# Fitting a minibinder to a DUF6795 domain

How does a small helical protein hold a surface that mixes oily side chains with charge and exposed backbone? Burying hydrocarbon is usually favorable, but polar groups pulled from water need new partners. This site on a DUF6795 domain-containing protein from Rhodobacterales poses that problem.

The target: MAAALVLGATGVFAATYVMASALQGVLVDGAGQPAADVPVTRRWTWAWNGRTGSDRTVTDAQGRFAFEEVSVSPGLTGRLPHAPGIGIEITAELPDGALTLLDLKKRNYDADGELDGKPFRIRCRTDLEPDARGFFWGTCTLDAG

The starting binder: SMKDDPVAIEYMKKMVKEAKKAGKTPLDYFRAFLEQFMEEAGDDAEDDKNLLMDIFKEFLASQ

Predicted starting complex, target first:
Amino acid sequence: MAAALVLGATGVFAATYVMASALQGVLVDGAGQPAADVPVTRRWTWAWNGRTGSDRTVTDAQGRFAFEEVSVSPGLTGRLPHAPGIGIEITAELPDGALTLLDLKKRNYDADGELDGKPFRIRCRTDLEPDARGFFWGTCTLDAG
Amino acid sequence: SMKDDPVAIEYMKKMVKEAKKAGKTPLDYFRAFLEQFMEEAGDDAEDDKNLLMDIFKEFLASQ
């Protein structure tokens, strides 16, 4: 069923490792109002070899933000057997400073592997101090969708 | 890190044992192992191979 490249004549799919999965979030304040126009940065660190990356977005009028999936080629270094581990941190840049929204460790290279295949939808609060919240350290909870 | 990962360390120990069974030095054996993946490994493959060879040399010195 993934025959599009075969039908397109010449490609061979290479394995890829997902560093950070696609996710959707909403940022609200203590009154439940959307936190609009807030820069949000996701950073990932590949524990095996120390590679890092980041992406950035800005919340919309409803406080919504999203990140696309980030995947990389394993390269030669990724092919040596090792324990998978990726640190993922998301921060919001508020007027009074940075706030950690989410900090977690992904223990596999699978798409949607942070939550064992469950949708990565979160609701985060600007008025909280970060602490452990289920699967995360930060201010977010899973949004039932 | 690569040099402290327990899974990688156990694999490198296995490579030493297999090299001895094959009558080869550990370095020659490990290099041949890496070379079988070079065509798939992309543009940075040679630099990656050199890095992994250096890590393995450090591992051997620590045993």

Every structure and outcome here comes from computer prediction, with nothing measured at the bench. Each variant mutates the working design, meaning the best binder so far.

## Around target Leu76 and Arg79

Q: What happens with p.Phe37Leu, in the binder's second helix?

A: It is predicted to improve binding and enters the working design. Phe37 rests against target Arg79, while leucine reaches both Arg79 and Leu76. Nearby contacts rearrange: binder Met38 replaces Ala41 against target Leu76, and binder Asp43 gains a salt bridge to target Arg79. The smaller side chain may let these surfaces settle together.

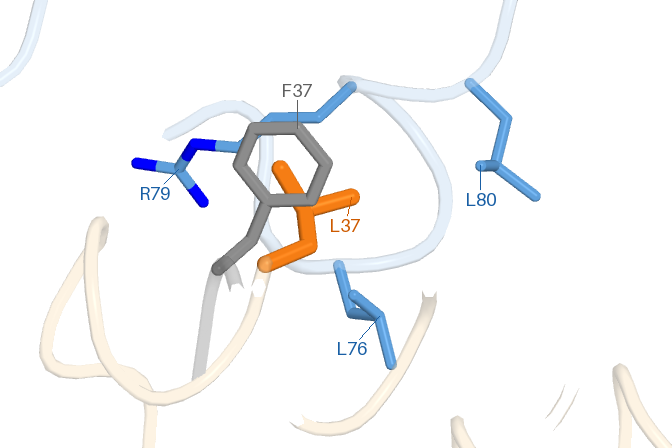
The p.Phe37Leu site, with the old side chain gray, the new one orange, and target Leu76, Arg79 and Leu80 blue. The close-ups each come from a single predicted structure, whose polar contacts are dashed; the text counts only contacts that most of the models share.

Q: Suppose p.Asp43Lys, in a loop, is paired with p.Asp48Ile, in the third helix?

A: Predicted affinity decreases sharply. Binder Asp43 pairs with target Arg79, and binder Asp48 lies against target Leu76 and Thr77, but the variant cannot be placed reliably. Lysine might repel the arginine, or isoleucine might fit poorly; the effects cannot be separated.

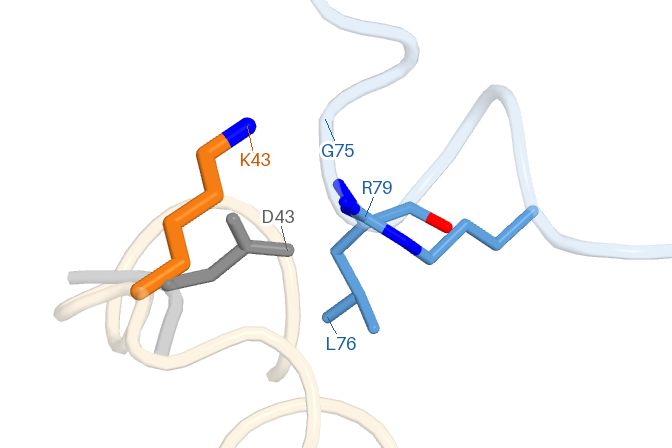
The p.Asp43Lys mutation, overlaid on the earlier pose beside target Gly75, Leu76 and Arg79.

Q: What about neutral polar residues there, p.Asp43Gln and p.Asp48Ser?

A: These too are predicted to impair binding severely, and no trustworthy arrangement emerges. Neither adds a positive charge, so repulsion from target Arg79 cannot explain both variants. At least one of the aspartates probably supplies something these replacements lack.

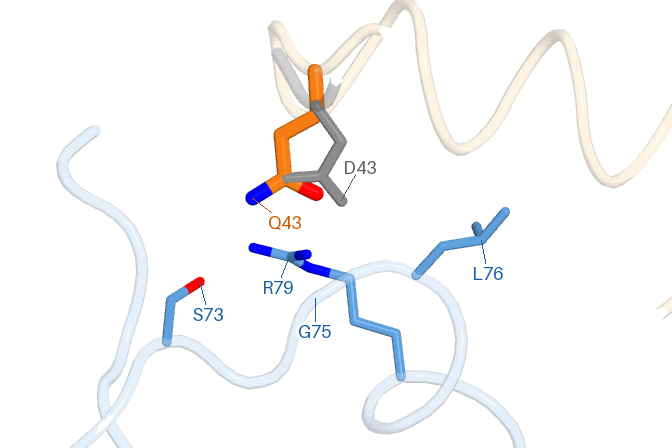
The p.Asp43Gln mutation, overlaid on the earlier pose near target Ser73, Gly75, Leu76 and Arg79.

## The target loops bearing Trp48 and His82

Q: How does p.Asp5Glu, in the binder's opening loop, fare?

A: It is predicted to weaken binding greatly. Asp5 touches target Trp48, His82 and Ala83 and hydrogen-bonds to the Ala83 backbone. Glutamate keeps only the Trp48 contact, and the binder shifts. Since the charge is unchanged, the likely trouble is reach: an extra methylene misplaces the carboxylate.

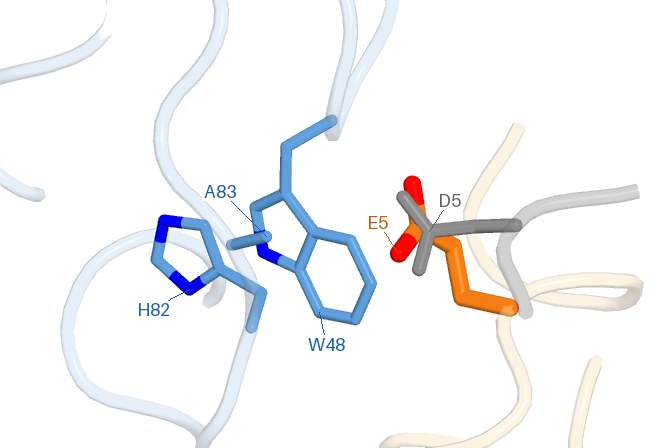
The p.Asp5Glu site with target Trp48, His82 and Ala83.

Q: What follows from p.Val7His, in the first helix?

A: Predicted affinity decreases steeply. Both side chains meet target Pro81 and His82, so the local contacts offer little explanation. Farther away, binder Phe33 and Ala41 lose target Leu80 and Arg79, respectively, suggesting that the larger, polar ring disturbs how the binder sits.

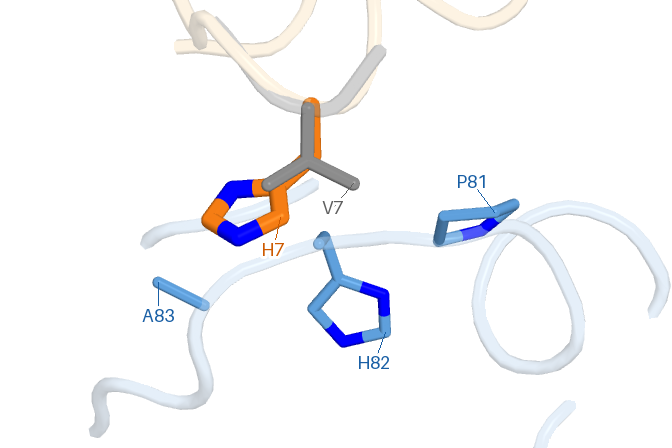
The p.Val7His site by target Pro81, His82 and Ala83, with the old binder superimposed on the new pose.

Q: And next door, p.Ala8Val?

A: This is predicted to impair binding heavily. The methyl of binder Ala8 sits against target Trp48, whereas valine leaves the complex too uncertain to read. Valine branches at its beta carbon, close to the backbone, which may suit neither the helix nor the space beside the indole.

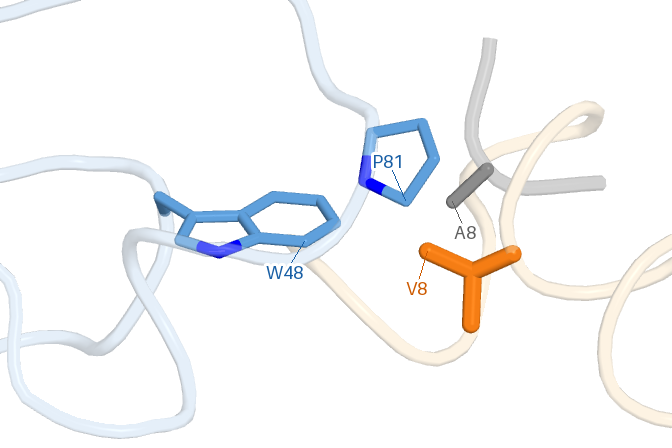
The p.Ala8Val site with target Trp48 and Pro81.

Q: What does p.Met2Phe do near the binder's amino terminus?

A: It is predicted to weaken binding substantially. Met2 spans target Trp48, Asn49 and Thr77; phenylalanine keeps Trp48 and Asn49 but loses Thr77. A flexible thioether chain can plausibly follow this uneven surface better than a rigid ring.

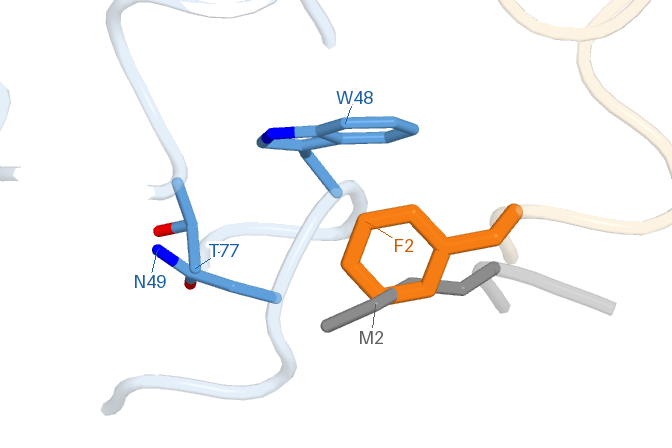
The p.Met2Phe site among target Trp48, Asn49 and Thr77.

## The target's helices and Pro81

Q: What comes of combining p.Tyr11Phe, in the first helix, with p.Asp43Leu?

A: Predicted affinity increases, and both mutations are carried forward. Binder Tyr11 touches target Pro81; without its hydroxyl, the ring also meets target Val6 and Leu7. Binder Leu43 trades the salt bridge for nonpolar contact with target Leu76 and Arg79, whose side chain has a hydrocarbon stem. Binder Leu37 also gains target Ala3 and Val12. A broader oily interface is a plausible cause, though neither mutation can be credited alone.

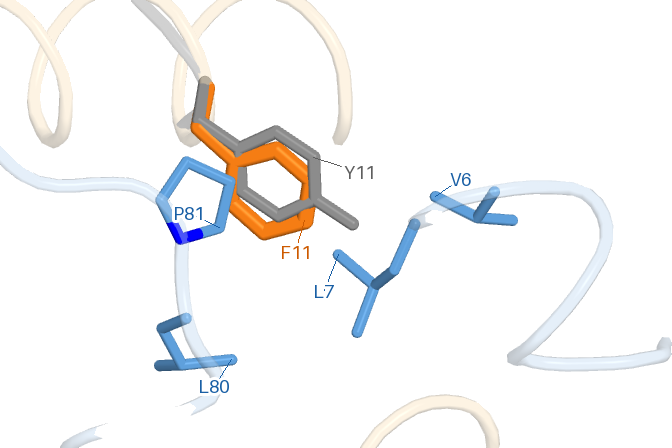
The p.Tyr11Phe site by target Val6, Leu7, Leu80 and Pro81, with the old binder superimposed on the new pose.

Q: How does p.Asp48Thr behave on its own?

A: A large decrease in predicted affinity follows. Binder Asp48 adjoins target Leu76 and Thr77, and threonine yields no dependable placement. In the starting complex this aspartate hydrogen-bonds to the target Leu76 backbone, so its carboxylate may suit the beginning of that helix. Its loss could also account for the earlier paired mutations at positions 43 and 48.

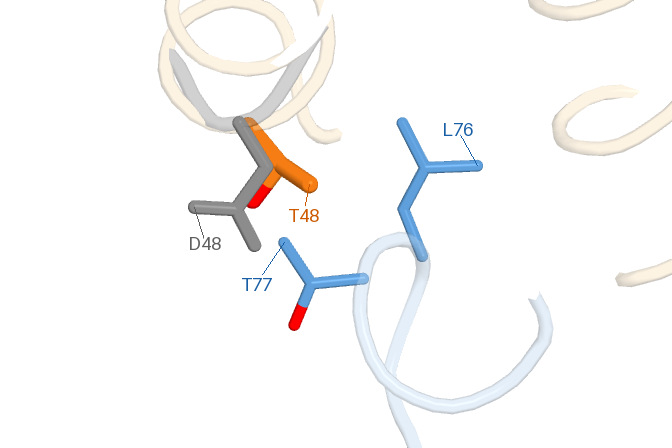
The p.Asp48Thr mutation, overlaid on the earlier pose beside target Leu76 and Thr77.

Q: What if the first helix takes a polar ring, with p.Phe11His?

A: Predicted binding is essentially unchanged, and the working design keeps Phe11. Histidine retains target Pro81 but gives up Val6 and Leu7, as does binder Phe33. Those contacts with the target's amino-terminal helix may therefore matter less than having a ring against the proline.

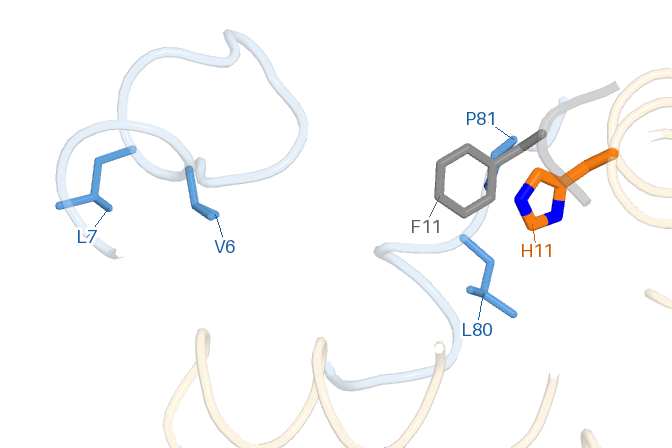
The p.Phe11His site with target Val6, Leu7, Leu80 and Pro81.

Q: Where do p.Met2Val and p.Phe11Val lead together?

A: They are predicted to impair binding drastically, leaving the binder's position unresolved. In the working design, Met2 touches target Trp48, Asn49 and Thr77 and shares a backbone hydrogen bond with Trp48, while binder Phe11 covers target Val6, Leu7 and Pro81. Valine may be too short for either role, but the blame cannot be divided.

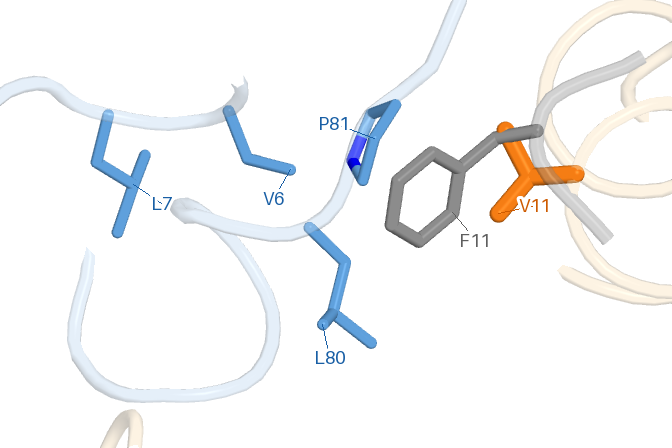
The p.Phe11Val site with target Val6, Leu7, Leu80 and Pro81.

## Around target Thr77, Leu80 and Trp48

Q: What about p.Ser1Val at the terminus, with p.Leu52Lys in the third helix?

A: The pair is predicted to weaken binding. Binder Ser1 only grazes target Ala47 and Trp48, while valine makes a backbone hydrogen bond with Ala47. Binder Leu52 contacts target Leu76, Thr77 and Leu80; lysine hydrogen-bonds to Thr77 but lets go of Leu76. Binder Met2 also loses its backbone bond and its hold on target Asn49 and Thr77. The new hydrogen bonds apparently do not repay these losses.

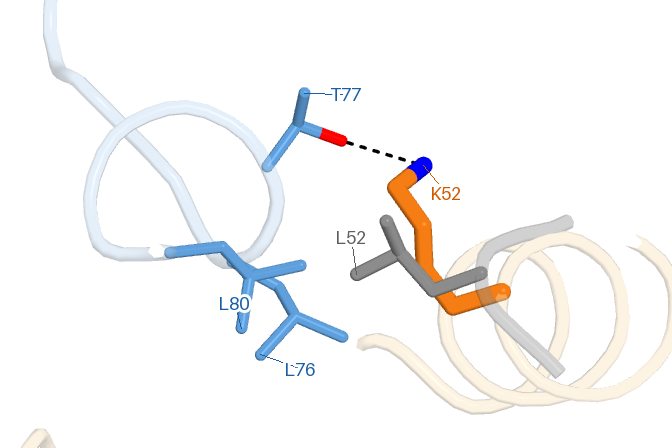
The p.Leu52Lys site with target Leu76, Thr77 and Leu80.

Q: How does p.Met2Phe do alongside p.Ala41Asn, in the second helix?

A: Predicted affinity decreases. Asn41 keeps alanine's contact with target Arg79 and adds a hydrogen bond to it. Binder Phe2 touches target Trp48 and Thr77, but lacks methionine's Asn49 contact and backbone bond to Trp48. Phenylalanine again covers only part of methionine's footprint, making it a reasonable suspect, although asparagine's own effect is unknown.

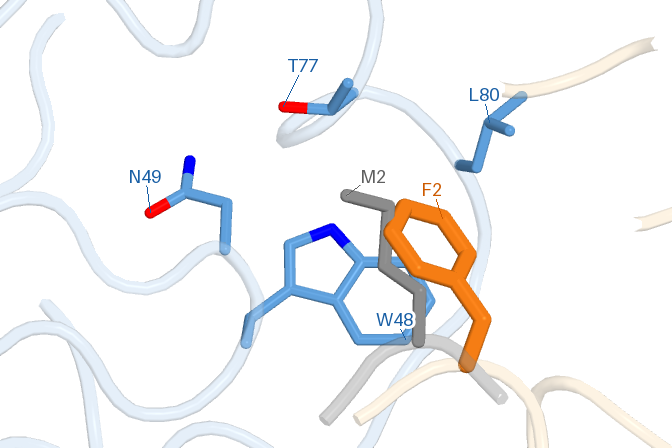
The p.Met2Phe site with target Trp48, Asn49, Thr77 and Leu80.

Q: What is the effect of p.Ala8Phe, in the first helix?

A: It is predicted to strengthen binding and joins the working design. Alanine reaches only target Trp48, whereas phenylalanine bridges Trp48 and Leu80, and binder Val7 gains target Ala83. Bulk alone therefore cannot explain the valine result here. Phenylalanine's unbranched beta carbon probably carries the ring clear of the helix and onto hydrophobic surface.

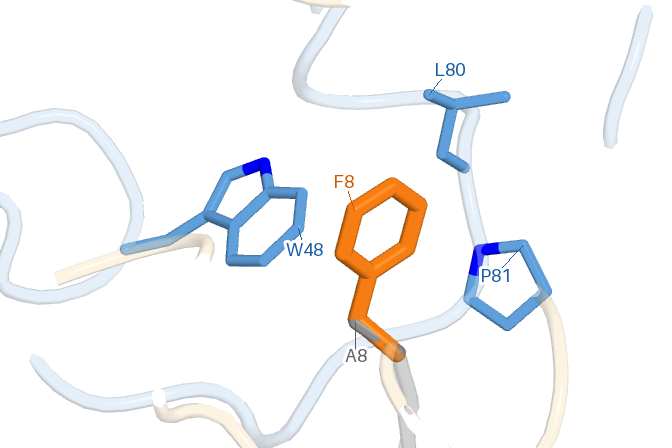
The p.Ala8Phe site with target Trp48, Leu80 and Pro81.

## The binder's loops and neighboring helices

Q: Does moving a branch point, with p.Leu43Ile, matter?

A: Predicted affinity stays about level, so Leu43 remains. Both isomers lie against target Leu76 and Arg79. This loop position seems to accept either shape of hydrocarbon.

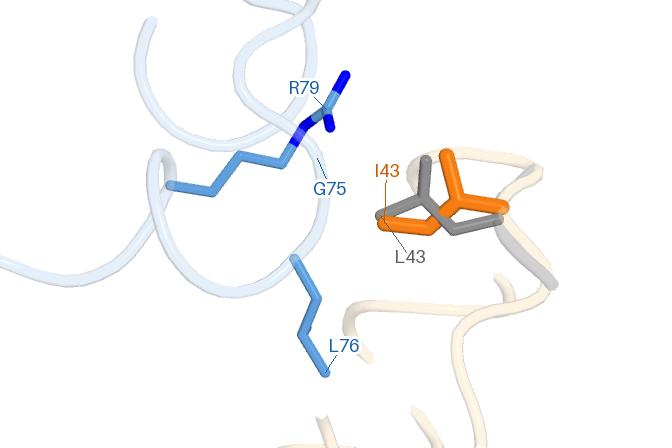
The p.Leu43Ile site with target Gly75, Leu76 and Arg79.

Q: What happens when the opening loop receives p.Asp5Pro?

A: The mutation is predicted to impair binding greatly. Proline still touches target Trp48, but loses aspartate's contact with target His82 and its hydrogen bond to the Ala83 backbone. The backbone bond between binder Met2 and target Trp48 disappears too. As with glutamate, the result points to a precisely placed carboxylate, and proline may also distort the loop.

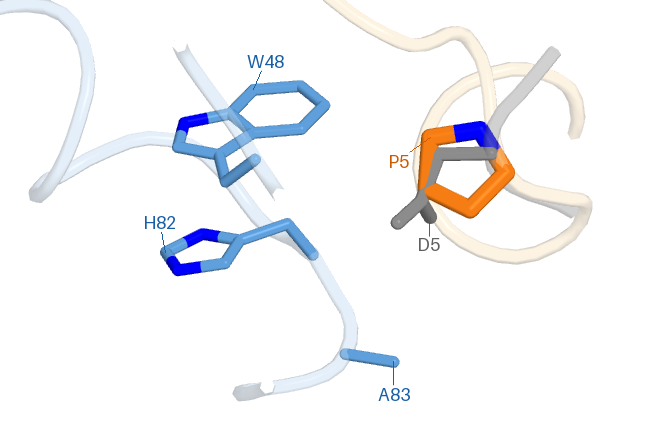
The p.Asp5Pro site with target Trp48, His82 and Ala83.

Q: And if p.Asp5Pro comes with p.Leu34Tyr, in the second helix?

A: Predicted affinity again decreases sharply, this time without a credible docking arrangement. The variant removes the hydrogen-bonding aspartate and puts a larger, more polar residue where binder Leu34 meets target Leu80. Proline alone could explain the loss; tyrosine evidently does not rescue it.

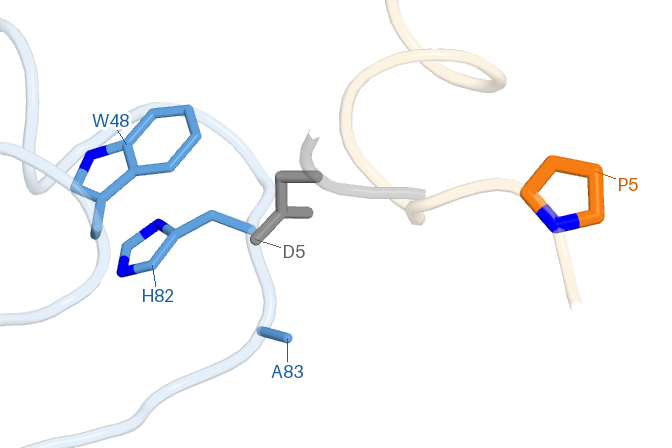
The p.Asp5Pro mutation, overlaid on the earlier pose near target Trp48, His82 and Ala83.

Q: How does the first helix respond to p.Phe8Val with p.Phe11Val?

A: Together they are predicted to weaken binding severely. Binder Phe8 covers target Trp48 and Leu80, and binder Phe11 covers target Val6, Leu7 and Pro81; the valines' contacts cannot be assigned with confidence. Shorter reach and lower helix propensity are plausible causes, consistent with the other variants carrying valine at either position.

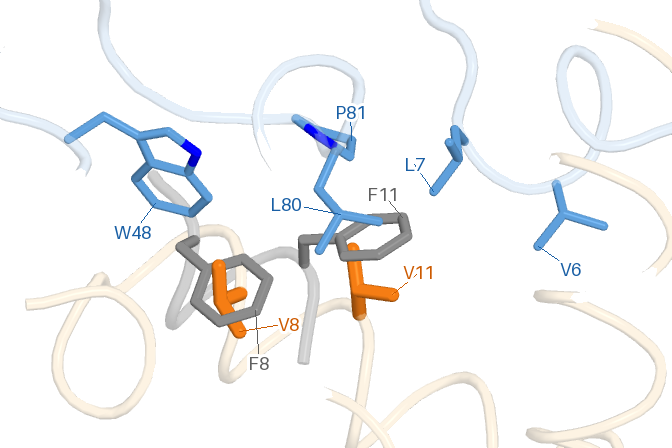
The p.Phe8Val and p.Phe11Val sites with target Val6, Leu7, Trp48, Leu80 and Pro81.

## The whole interface

The best design carries p.Ala8Phe, p.Tyr11Phe, p.Phe37Leu and p.Asp43Leu. It is predicted to bind far better than the start, and its interface is modelled with confidence.

Its sequence: SMKDDPVFIEFMKKMVKEAKKAGKTPLDYFRAFLEQLMEEAGLDAEDDKNLLMDIFKEFLASQ

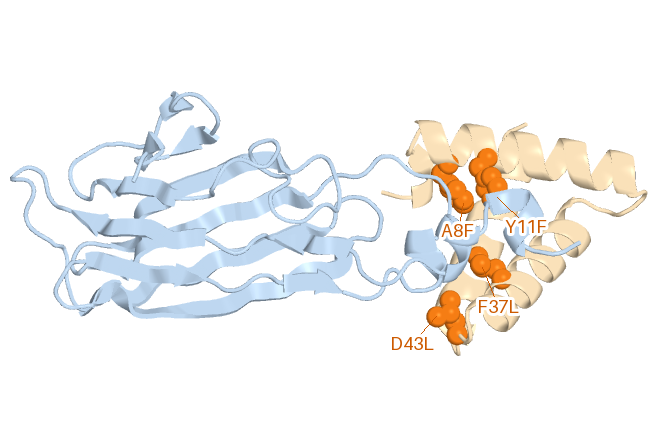
The whole final complex, with the target pale blue, the binder pale orange, and side chains that differ from the start as orange spheres.

The predictions favor a broad hydrophobic face on the binder. That means phenylalanine at position 8 across target Trp48 and Leu80, a ring at 11 against target Pro81, and leucine at 37 with leucine or isoleucine at 43 over target Leu76 and Arg79. They also favor keeping the binder's flexible Met2, compact Val7 and nonpolar Leu52.

Alongside that face, they favor two binder aspartates: Asp5, bonded to the target Ala83 backbone, and Asp48, beside target Leu76 and Thr77. A salt bridge from position 43 to target Arg79 appears dispensable. The changes they argue against are replacing either aspartate, putting phenylalanine at 2, histidine at 7 or valine at 8, and, more tentatively, trading hydrophobic coverage for extra hydrogen bonds.